Side-chain edits in a nanobody against an RIIa domain-containing protein

The target is an RIIa domain-containing protein from Spiralia, or possibly one domain of it, with this sequence: MIDEPYYCSQQIKIPPDLPDVLKQFTKAAIRTQPQDVLAWSAAYFSAMANGEIPPVKDRLEMPSASLKTDTGLTKGLLKVLNRQLGPKKVVPISMIENKWLDLTMPKELFDDLVRIGNFTGYVQWSEFLALAASSIASDITGAMRNICEIVTHDAEGGASKIPFILFKNLYKYLANIDGDISTEDMNAVEEYLQQYSKKQDGYIMPRNFENELCPNLAGSRKK

The starting binder is a nanobody (VHH) with this sequence: QVQLVESGGGVVQPGRSLRLSCAASGFLSDIIILGWYRQAPGKQRELVAGIELEEDDLNYADSVKGRFTISRDNSKNTMYLQMNSLKPEDTAVYYCAAIQLQESNKLYKYWGQGTQVTVSS

Modelled complex:
Amino acid sequence: MIDEPYYCSQQIKIPPDLPDVLKQFTKAAIRTQPQDVLAWSAAYFSAMANGEIPPVKDRLEMPSASLKTDTGLTKGLLKVLNRQLGPKKVVPISMIENKWLDLTMPKELFDDLVRIGNFTGYVQWSEFLALAASSIASDITGAMRNICEIVTHDAEGGASKIPFILFKNLYKYLANIDGDISTEDMNAVEEYLQQYSKKQDGYIMPRNFENELCPNLAGSRKK
Amino acid sequence: QVQLVESGGGVVQPGRSLRLSCAASGFLSDIIILGWYRQAPGKQRELVAGIELEEDDLNYADSVKGRFTISRDNSKNTMYLQMNSLKPEDTAVYYCAAIQLQESNKLYKYWGQGTQVTVSS
Repeated sequence: MIDEPYYCSQQIKIPPDLPDVLKQFTKAAIRTQPQDVLAWSAAYFSAMANGEIPPVKDRLEMPSASLKTDTGLTKGLLKVLNRQLGPKKVVPISMIENKWLDLTMPKELFDDLVRIGNFTGYVQWSEFLALAASSIASDITGAMRNICEIVTHDAEGGASKIPFILFKNLYKYLANIDGDISTEDMNAVEEYLQQYSKKQDGYIMPRNFENELCPNLAGSRKK
Repeated sequence: QVQLVESGGGVVQPGRSLRLSCAASGFLSDIIILGWYRQAPGKQRELVAGIELEEDDLNYADSVKGRFTISRDNSKNTMYLQMNSLKPEDTAVYYCAAIQLQESNKLYKYWGQGTQVTVSS
């Protein structure tokens, strides 16, 4: 017997470009993380219909917690890279790539980090590290905790303190890449933490910025 | 505050050599890296060769390894790029660059004006 499809004139036909349009919309929505999904969606499709640039934001494609294990990046691997590259401070991006691949870390994630951070030629290692540490965190607070734990000279399980100057530089770096944290919010965090820095010989640790009294590192929009 | 002036560019036939020079002046303390970049028409600027000053570590783009040599003369504050076995693909504007890392860990990049290198028959 022939397995021929039965044609019905009332069948819904899927336009040939619809699946790709929906895939691109979904990816853009996930990367942009708009506060008002409906208003943003309307702007997105209006821009597409008019041939304009849609209101997308380029971010790492960081999946749910269940998808984090698919990247293969761990805090331990970043500690290995930091011991190798930290003393050099500024390195060619090809050197980072070589060590990344030697540790069998995923090439796609490296390429994403290079693209998001716009790393070309010689790059500041601490900025690459901060962006990579953010890729395995849920938010900027977790990213800064990861940075402290990777960079600290403290023993495992200790305070994980780092110089406040380093904290400020990397927090501002990540906040500027995020784009949803205002200069005012960044300054509030820095003003609050400066009091601890003065008491702690120029150092900051995670318990200082994870404290309920510290302004939210992610800014006031998370309230 | 750091000034870089390139010289030595020109038009040459494939297989020939050129030597680029970069004279540095101004406030040269805390410079940690000197390098050569190039930019072909319609392409992004790319690192060609670099030298890390403290360790004298040299880095070359894969496309120029074995053909180009970066060097410096500390007494003249001058950096050189010896370009041998030139190919048409090496045609670009070549820029001298310096990277300064000051005590605040603030990184500054300085560029020269560029010198044209054209490799054609």

The site centres on the target's strand residues V90 to P92 and Y122 to Q124. Around them lie K89, T120 and G121 in loops, and K88, E127, I165 and N169 in helices. This surface offers nonpolar and aromatic side chains, charged groups, and backbone atoms that can form hydrogen bonds. The nanobody meets it with all three complementarity-determining regions (CDRs) and part of its framework.

Residues are numbered sequentially along each chain, with no antibody numbering scheme applied. All structures here are computer models, and every effect on binding is predicted from them rather than measured. Each variant is made from the running best, initially the starting binder, and is compared with it.

1. E52Y replaces a CDR2 glutamate that has no consistent contact with the target. Predicted binding is stronger, and the variant becomes the running best. Y52 forms a hydrogen bond to the backbone of target V90 and rests against target Y122, while binder N59 loses its hydrogen bond to Y122. Tyrosine probably suits the position because it combines a ring for packing with a hydroxyl that can reach the target's main chain.

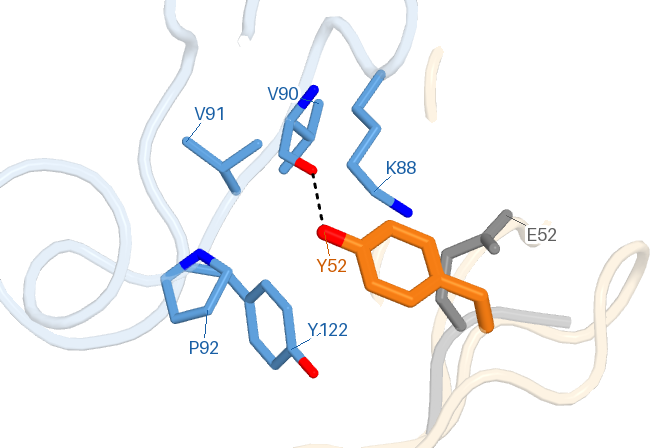
The E52Y edit is shown with target K88, V90, V91, P92 and Y122, with the old side chain in gray, the new one in orange and target residues in blue. Here and below, any dashes link polar atoms that lie close in one sampled model; some don't hold up in repeat predictions, and the text doesn't count them.

2. I33M changes a CDR1 isoleucine that lies against target V90 and Y122. The variant is predicted to bind far more weakly, so I33 stays. Modelling gives no reliable arrangement of the complex, leaving no new contacts to interpret. Both residues are nonpolar, which suggests that the compact, branched shape of isoleucine matters as well as its hydrophobicity.

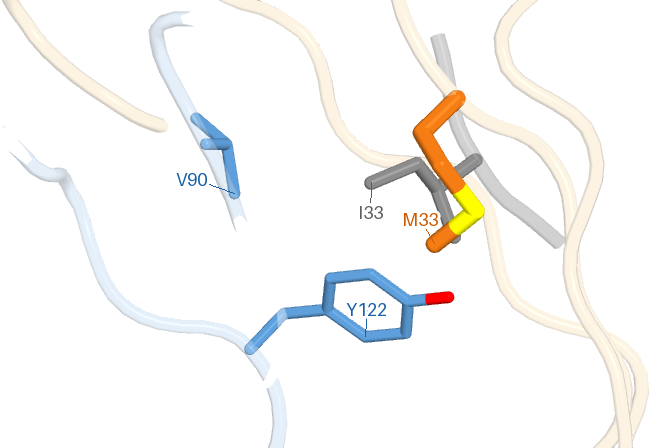
Binder edit I33M is shown beside target V90 and Y122.

3. N59Q lengthens a CDR2 side chain that touches target P92 in the running best. Computed binding is essentially unchanged, and the edit is not carried forward. Q59 touches the same proline. The extra methylene apparently fits without bringing the amide to any useful new partner.

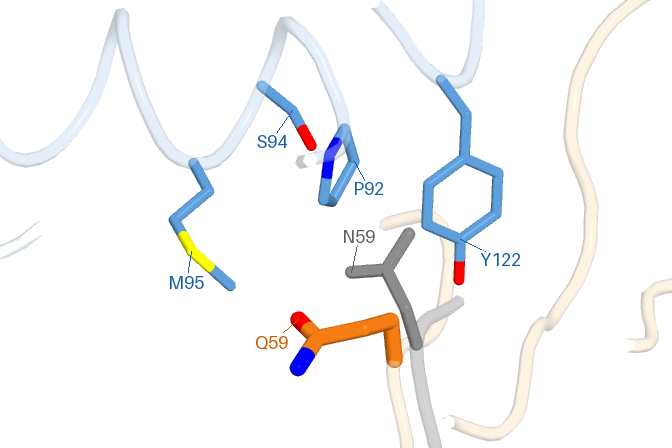
The N59Q edit appears with target P92, S94, M95 and Y122.

4. Y52M puts methionine in place of the CDR2 tyrosine that bonds to the backbone of target V90 and lies against target Y122. Predicted binding is much weaker, and the running best keeps Y52. Methionine still reaches Y122, but the hydrogen bond to V90 is gone. Nonpolar contact with Y122 therefore seems to be only part of what the tyrosine supplies.

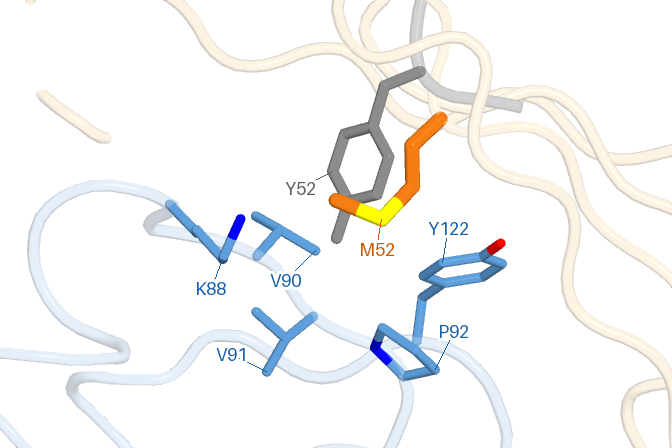
Target K88, V90, V91, P92 and Y122 are drawn around the Y52M edit.

5. Y52F removes only the hydroxyl from the same binder tyrosine, whose partners are target Y122 and the V90 backbone. Computed binding goes down sharply, and the edit is dropped. The variant cannot be placed on the target with confidence, so its contacts are unknown. Since phenylalanine keeps the ring, the comparison points to the hydroxyl and its hydrogen bond as a major part of the contribution from Y52.

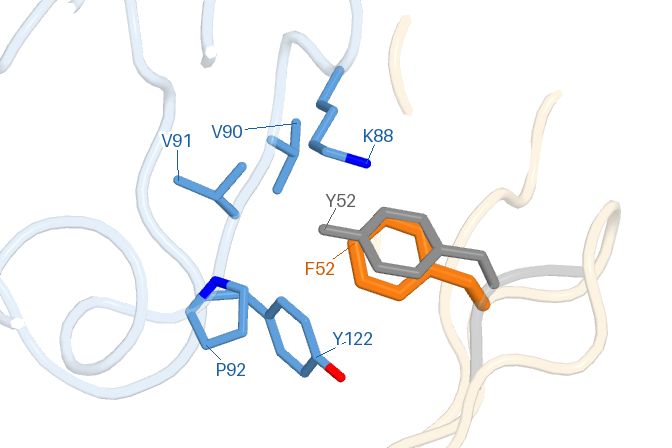
The Y52F edit is shown with target K88, V90, V91, P92 and Y122.

6. D57F exchanges a CDR2 aspartate, which forms a salt bridge with target K88, for an uncharged aromatic residue. The edit is predicted to weaken binding greatly, and D57 is retained. No dependable model of the bound variant emerges. Phenylalanine cannot form a salt bridge, so loss of the charge pair is a likely cause, although the added bulk may also contribute.

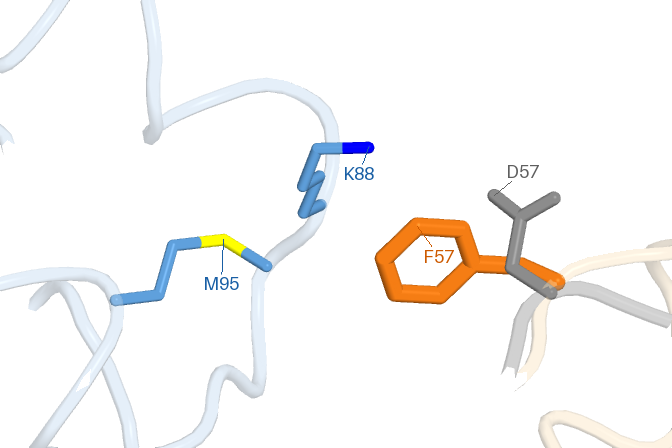
Binder edit D57F is drawn with target K88 and M95.

7. N59I places a branched nonpolar side chain at the CDR2 position where asparagine touches target P92. This variant is predicted to bind worse, and N59 remains. I59 keeps the contact with P92 and adds one with target M95, but its neighbours change too. Framework Y37 trades its hydrogen bond to the backbone of target Y122 for simple packing, framework L47 leaves target G121 and meets P92, and binder Y52 leans on target K88 instead of Y122. These shifts may cost more than the added nonpolar contact returns.

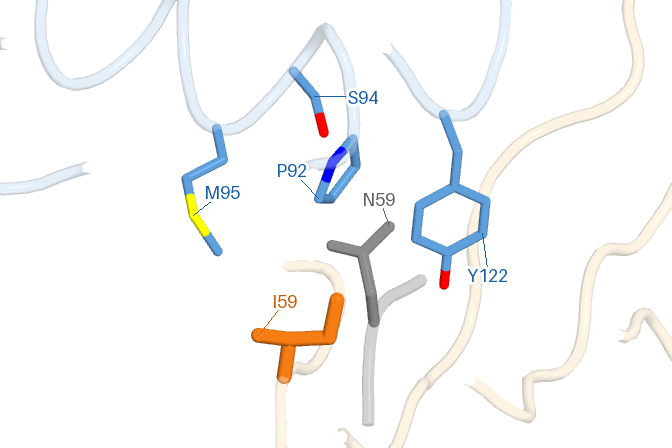
The N59I edit is shown alongside target P92, S94, M95 and Y122.

8. G50S adds a small polar side chain to a CDR2 glycine that only grazes target Y122. Predicted binding is far weaker, so the glycine is kept. S50 likewise makes only marginal contact with Y122. Elsewhere, binder Y37 loses its hydrogen bond to the Y122 backbone, and binder L47 parts from target G121 and Y122. New contacts from binder Y52 to target K88 and from binder N105 to target N169 evidently do not compensate. One reading is that glycine leaves the room the target needs to settle against the framework.

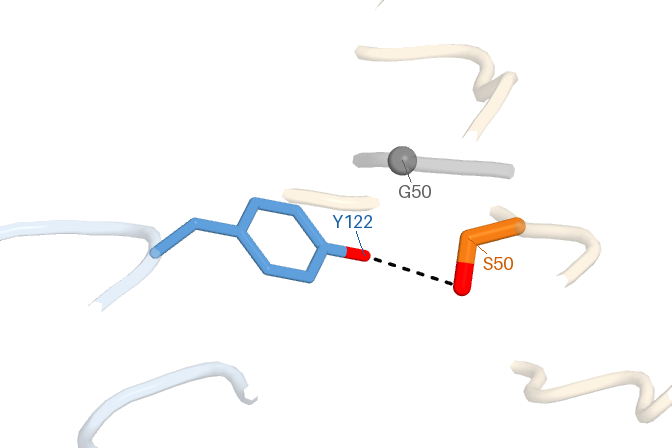
Binder edit G50S is shown next to target Y122.

9. N105T alters a CDR3 asparagine whose backbone forms a hydrogen bond with target Q124. Computed binding goes up, and the running best now carries E52Y/N105T. T105 preserves the backbone bond, and it also sits against target N169 and forms a hydrogen bond with it. Threonine carries a hydroxyl and a methyl group close to its main chain, a combination that plausibly helps the loop engage this helical part of the site.

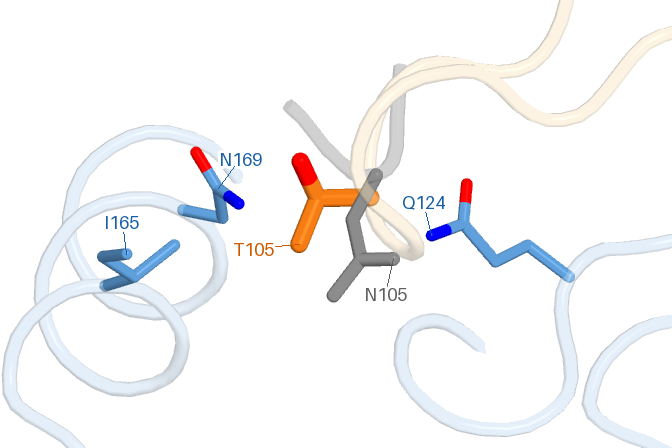
The N105T edit appears with target Q124, I165 and N169.

10. Y52M is now made in the binder that carries T105, where Y52 still bonds to the backbone of target V90 and touches target Y122. The variant is predicted to bind much worse and is set aside. M52 contacts target K88 and Y122 but makes no bond to V90. Binder E55 takes over the K88 salt bridge from D57, and binder K109 loses its hydrogen bond to the Y122 backbone. The gain in CDR3 apparently does not relieve the dependence on tyrosine at position 52.

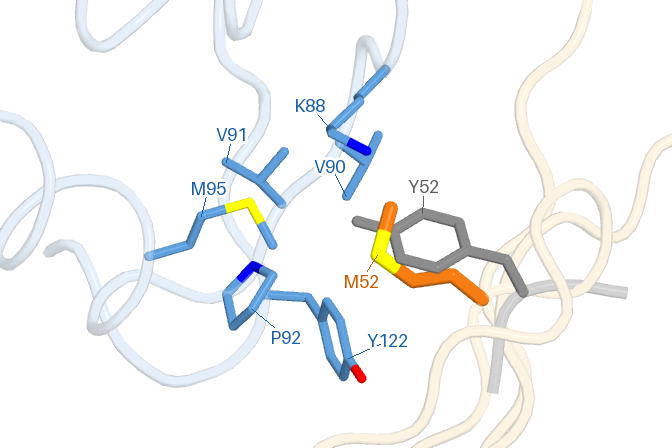
The Y52M edit is drawn with target K88, V90, V91, P92, M95 and Y122.

11. L107T substitutes a smaller, polar residue for a CDR3 leucine in contact with target V90 and Q124. Predicted binding stays about the same, and the running best keeps L107. T107 gives up V90 but remains against Q124 and forms a hydrogen bond with it. The polar gain may roughly balance the nonpolar loss, a reminder that a new hydrogen bond has to be weighed against what it replaces.

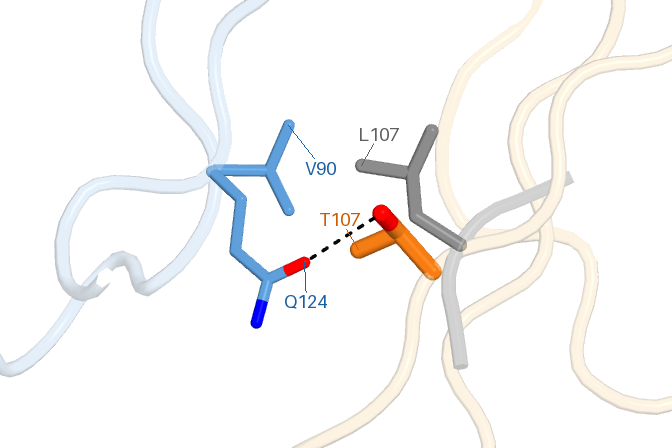
Binder edit L107T is shown with target V90 and Q124.

12. I33T replaces the CDR1 isoleucine that rests on target V90 and Y122 with another beta-branched residue. Computed binding goes down steeply, and I33 is retained. The modelled complex is too uncertain for contacts to be assigned. Threonine keeps the branch but is shorter and more polar, whereas methionine is nonpolar but unbranched. Together, the two variants suggest that this position needs both the shape and the nonpolar surface of isoleucine.

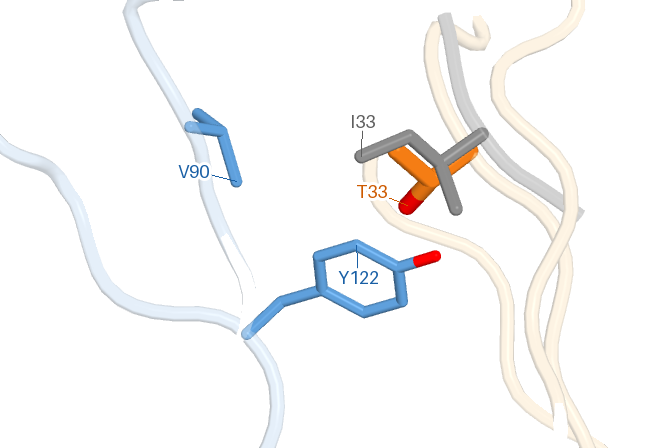
Target V90 and Y122 are drawn beside the I33T edit.

13. D57Y introduces a ring bearing a hydroxyl at the CDR2 position where aspartate pairs with target K88. The edit is predicted to weaken binding by a large margin and is not kept. Y57 lies against target M95, and the salt bridge is lost. As with phenylalanine, an aromatic surface seems a poor substitute for a negative charge beside the lysine, although neither variant separates the effect of charge from that of size.

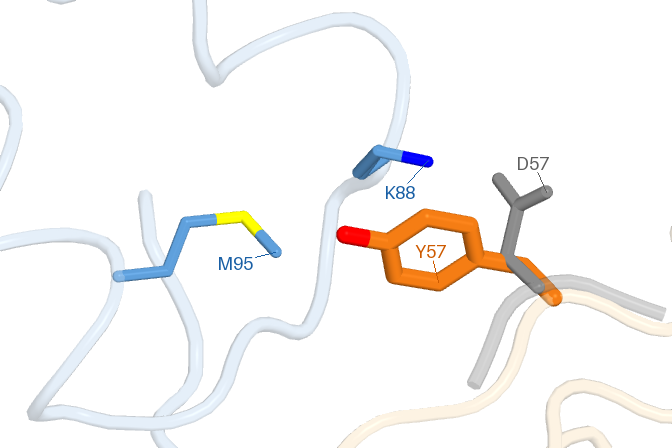
The D57Y edit appears with target K88 and M95.

14. Y52I puts a branched aliphatic residue in place of the CDR2 tyrosine that engages target Y122 and the V90 backbone. This variant is predicted to bind far more weakly, so Y52 stays. No trustworthy bound structure is obtained. Isoleucine, methionine and phenylalanine differ in shape but all lack the hydroxyl, which supports the inference that the hydrogen bond to V90 is important.

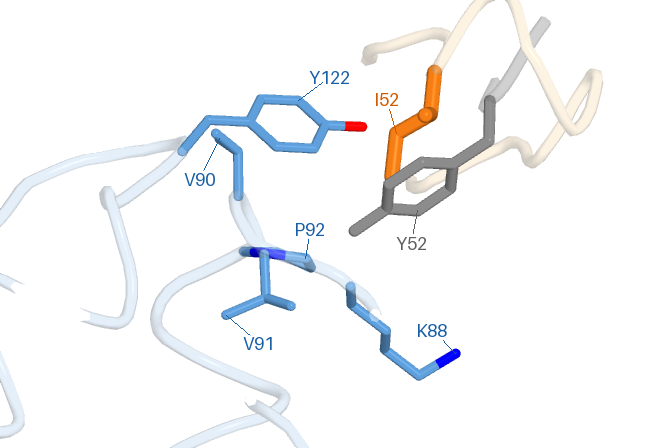
Binder edit Y52I is shown among target K88, V90, V91, P92 and Y122.

15. L101F enlarges a CDR3 leucine that touches target K89 and V90. The edit is predicted to strengthen binding, and the running best becomes E52Y/L101F/N105T. F101 keeps both contacts and extends to target Q124. Nearby, binder E103 now lies along K89 and forms a salt bridge with it, while binder L107 gains contact with target V123. The broader ring probably covers this patch more fully, and it may also help seat the rest of the loop.

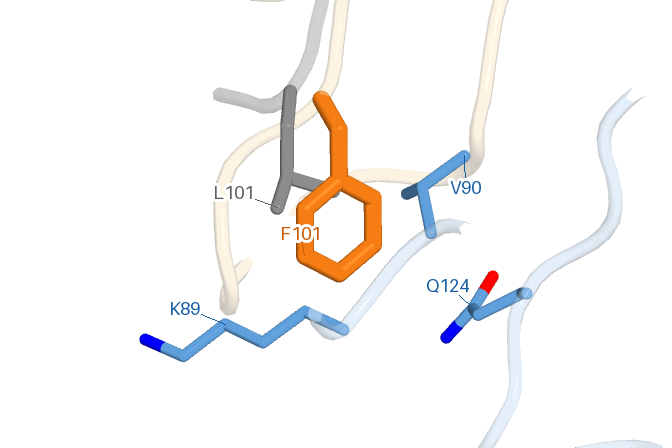
The L101F edit is drawn with target K89, V90 and Q124.

16. I99H exchanges a CDR3 isoleucine lying against target Y122 for histidine. The variant is predicted to bind more tightly and becomes the running best. H99 touches the same tyrosine, and the backbone of binder L107 gains a hydrogen bond to target Q124. The direct contacts of position 99 do not explain the gain. The imidazole ring may pair better with the tyrosine ring, or it may let CDR3 settle in a way that favors the new backbone bond.

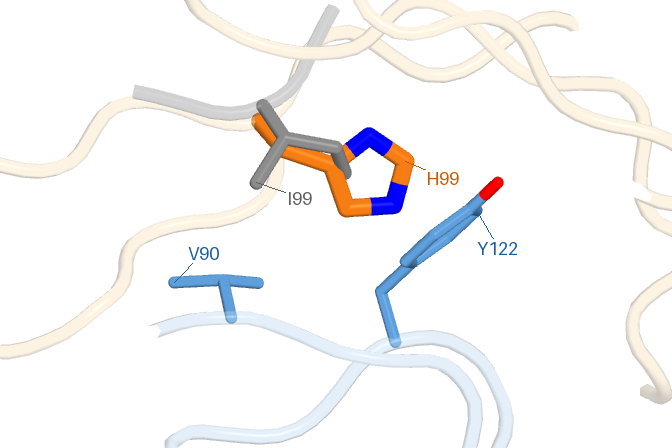
The I99H edit is shown with target V90 and Y122.

The best design overall carries E52Y/I99H/L101F/N105T. Its predicted binding is much stronger than that of the starting nanobody, and its interface is modelled with confidence.

Its sequence is: QVQLVESGGGVVQPGRSLRLSCAASGFLSDIIILGWYRQAPGKQRELVAGIYLEEDDLNYADSVKGRFTISRDNSKNTMYLQMNSLKPEDTAVYYCAAHQFQESTKLYKYWGQGTQVTVSS

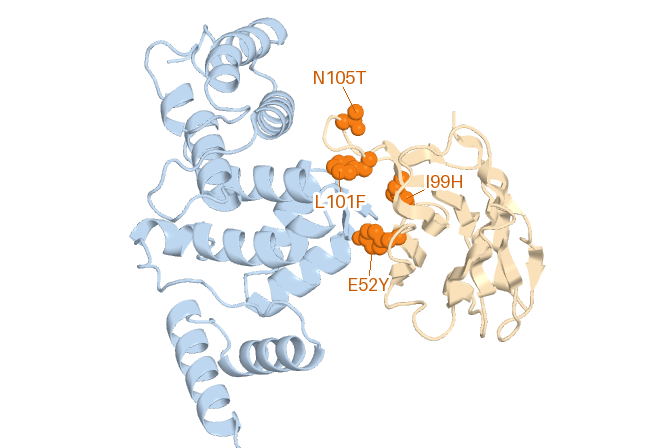
The whole final complex is shown with the target in pale blue, the binder in pale orange and the side chains that differ from the start as orange spheres.

The predictions favor a binder that surrounds target V90 and Y122 with closely fitting side chains while forming hydrogen bonds to the target's backbone. In CDR2, this means tyrosine at position 52, which does both, and aspartate at 57 opposite target K88. In CDR1, isoleucine is preferred at 33, with I32 beside it also covering V90. Framework Y37 and L47 lie against target G121 and Y122, and CDR3 K109 bonds to the backbone of target T120 and Y122, although no variant tests binder positions 32, 37, 47 or 109 directly.

Within CDR3, the predictions favor histidine at 99 against target Y122, phenylalanine at 101 across target K89, V90 and Q124, and threonine at 105. The structural role of T105 is less certain, since in the final model it is the backbone of binder E103 that bonds to target N169. There is some latitude at binder position 107, where leucine and threonine are about equal, and at 59, where either amide serves.

The changes to avoid, by the same predictions, are removing the hydroxyl at binder position 52, replacing the acid at 57 with an aromatic ring, using methionine or threonine at 33, and adding even a serine side chain at G50. Isoleucine at 59 carries a smaller predicted penalty. Added contact appears most useful when it leaves the existing backbone hydrogen bonds and the salt bridge to target K88 in place.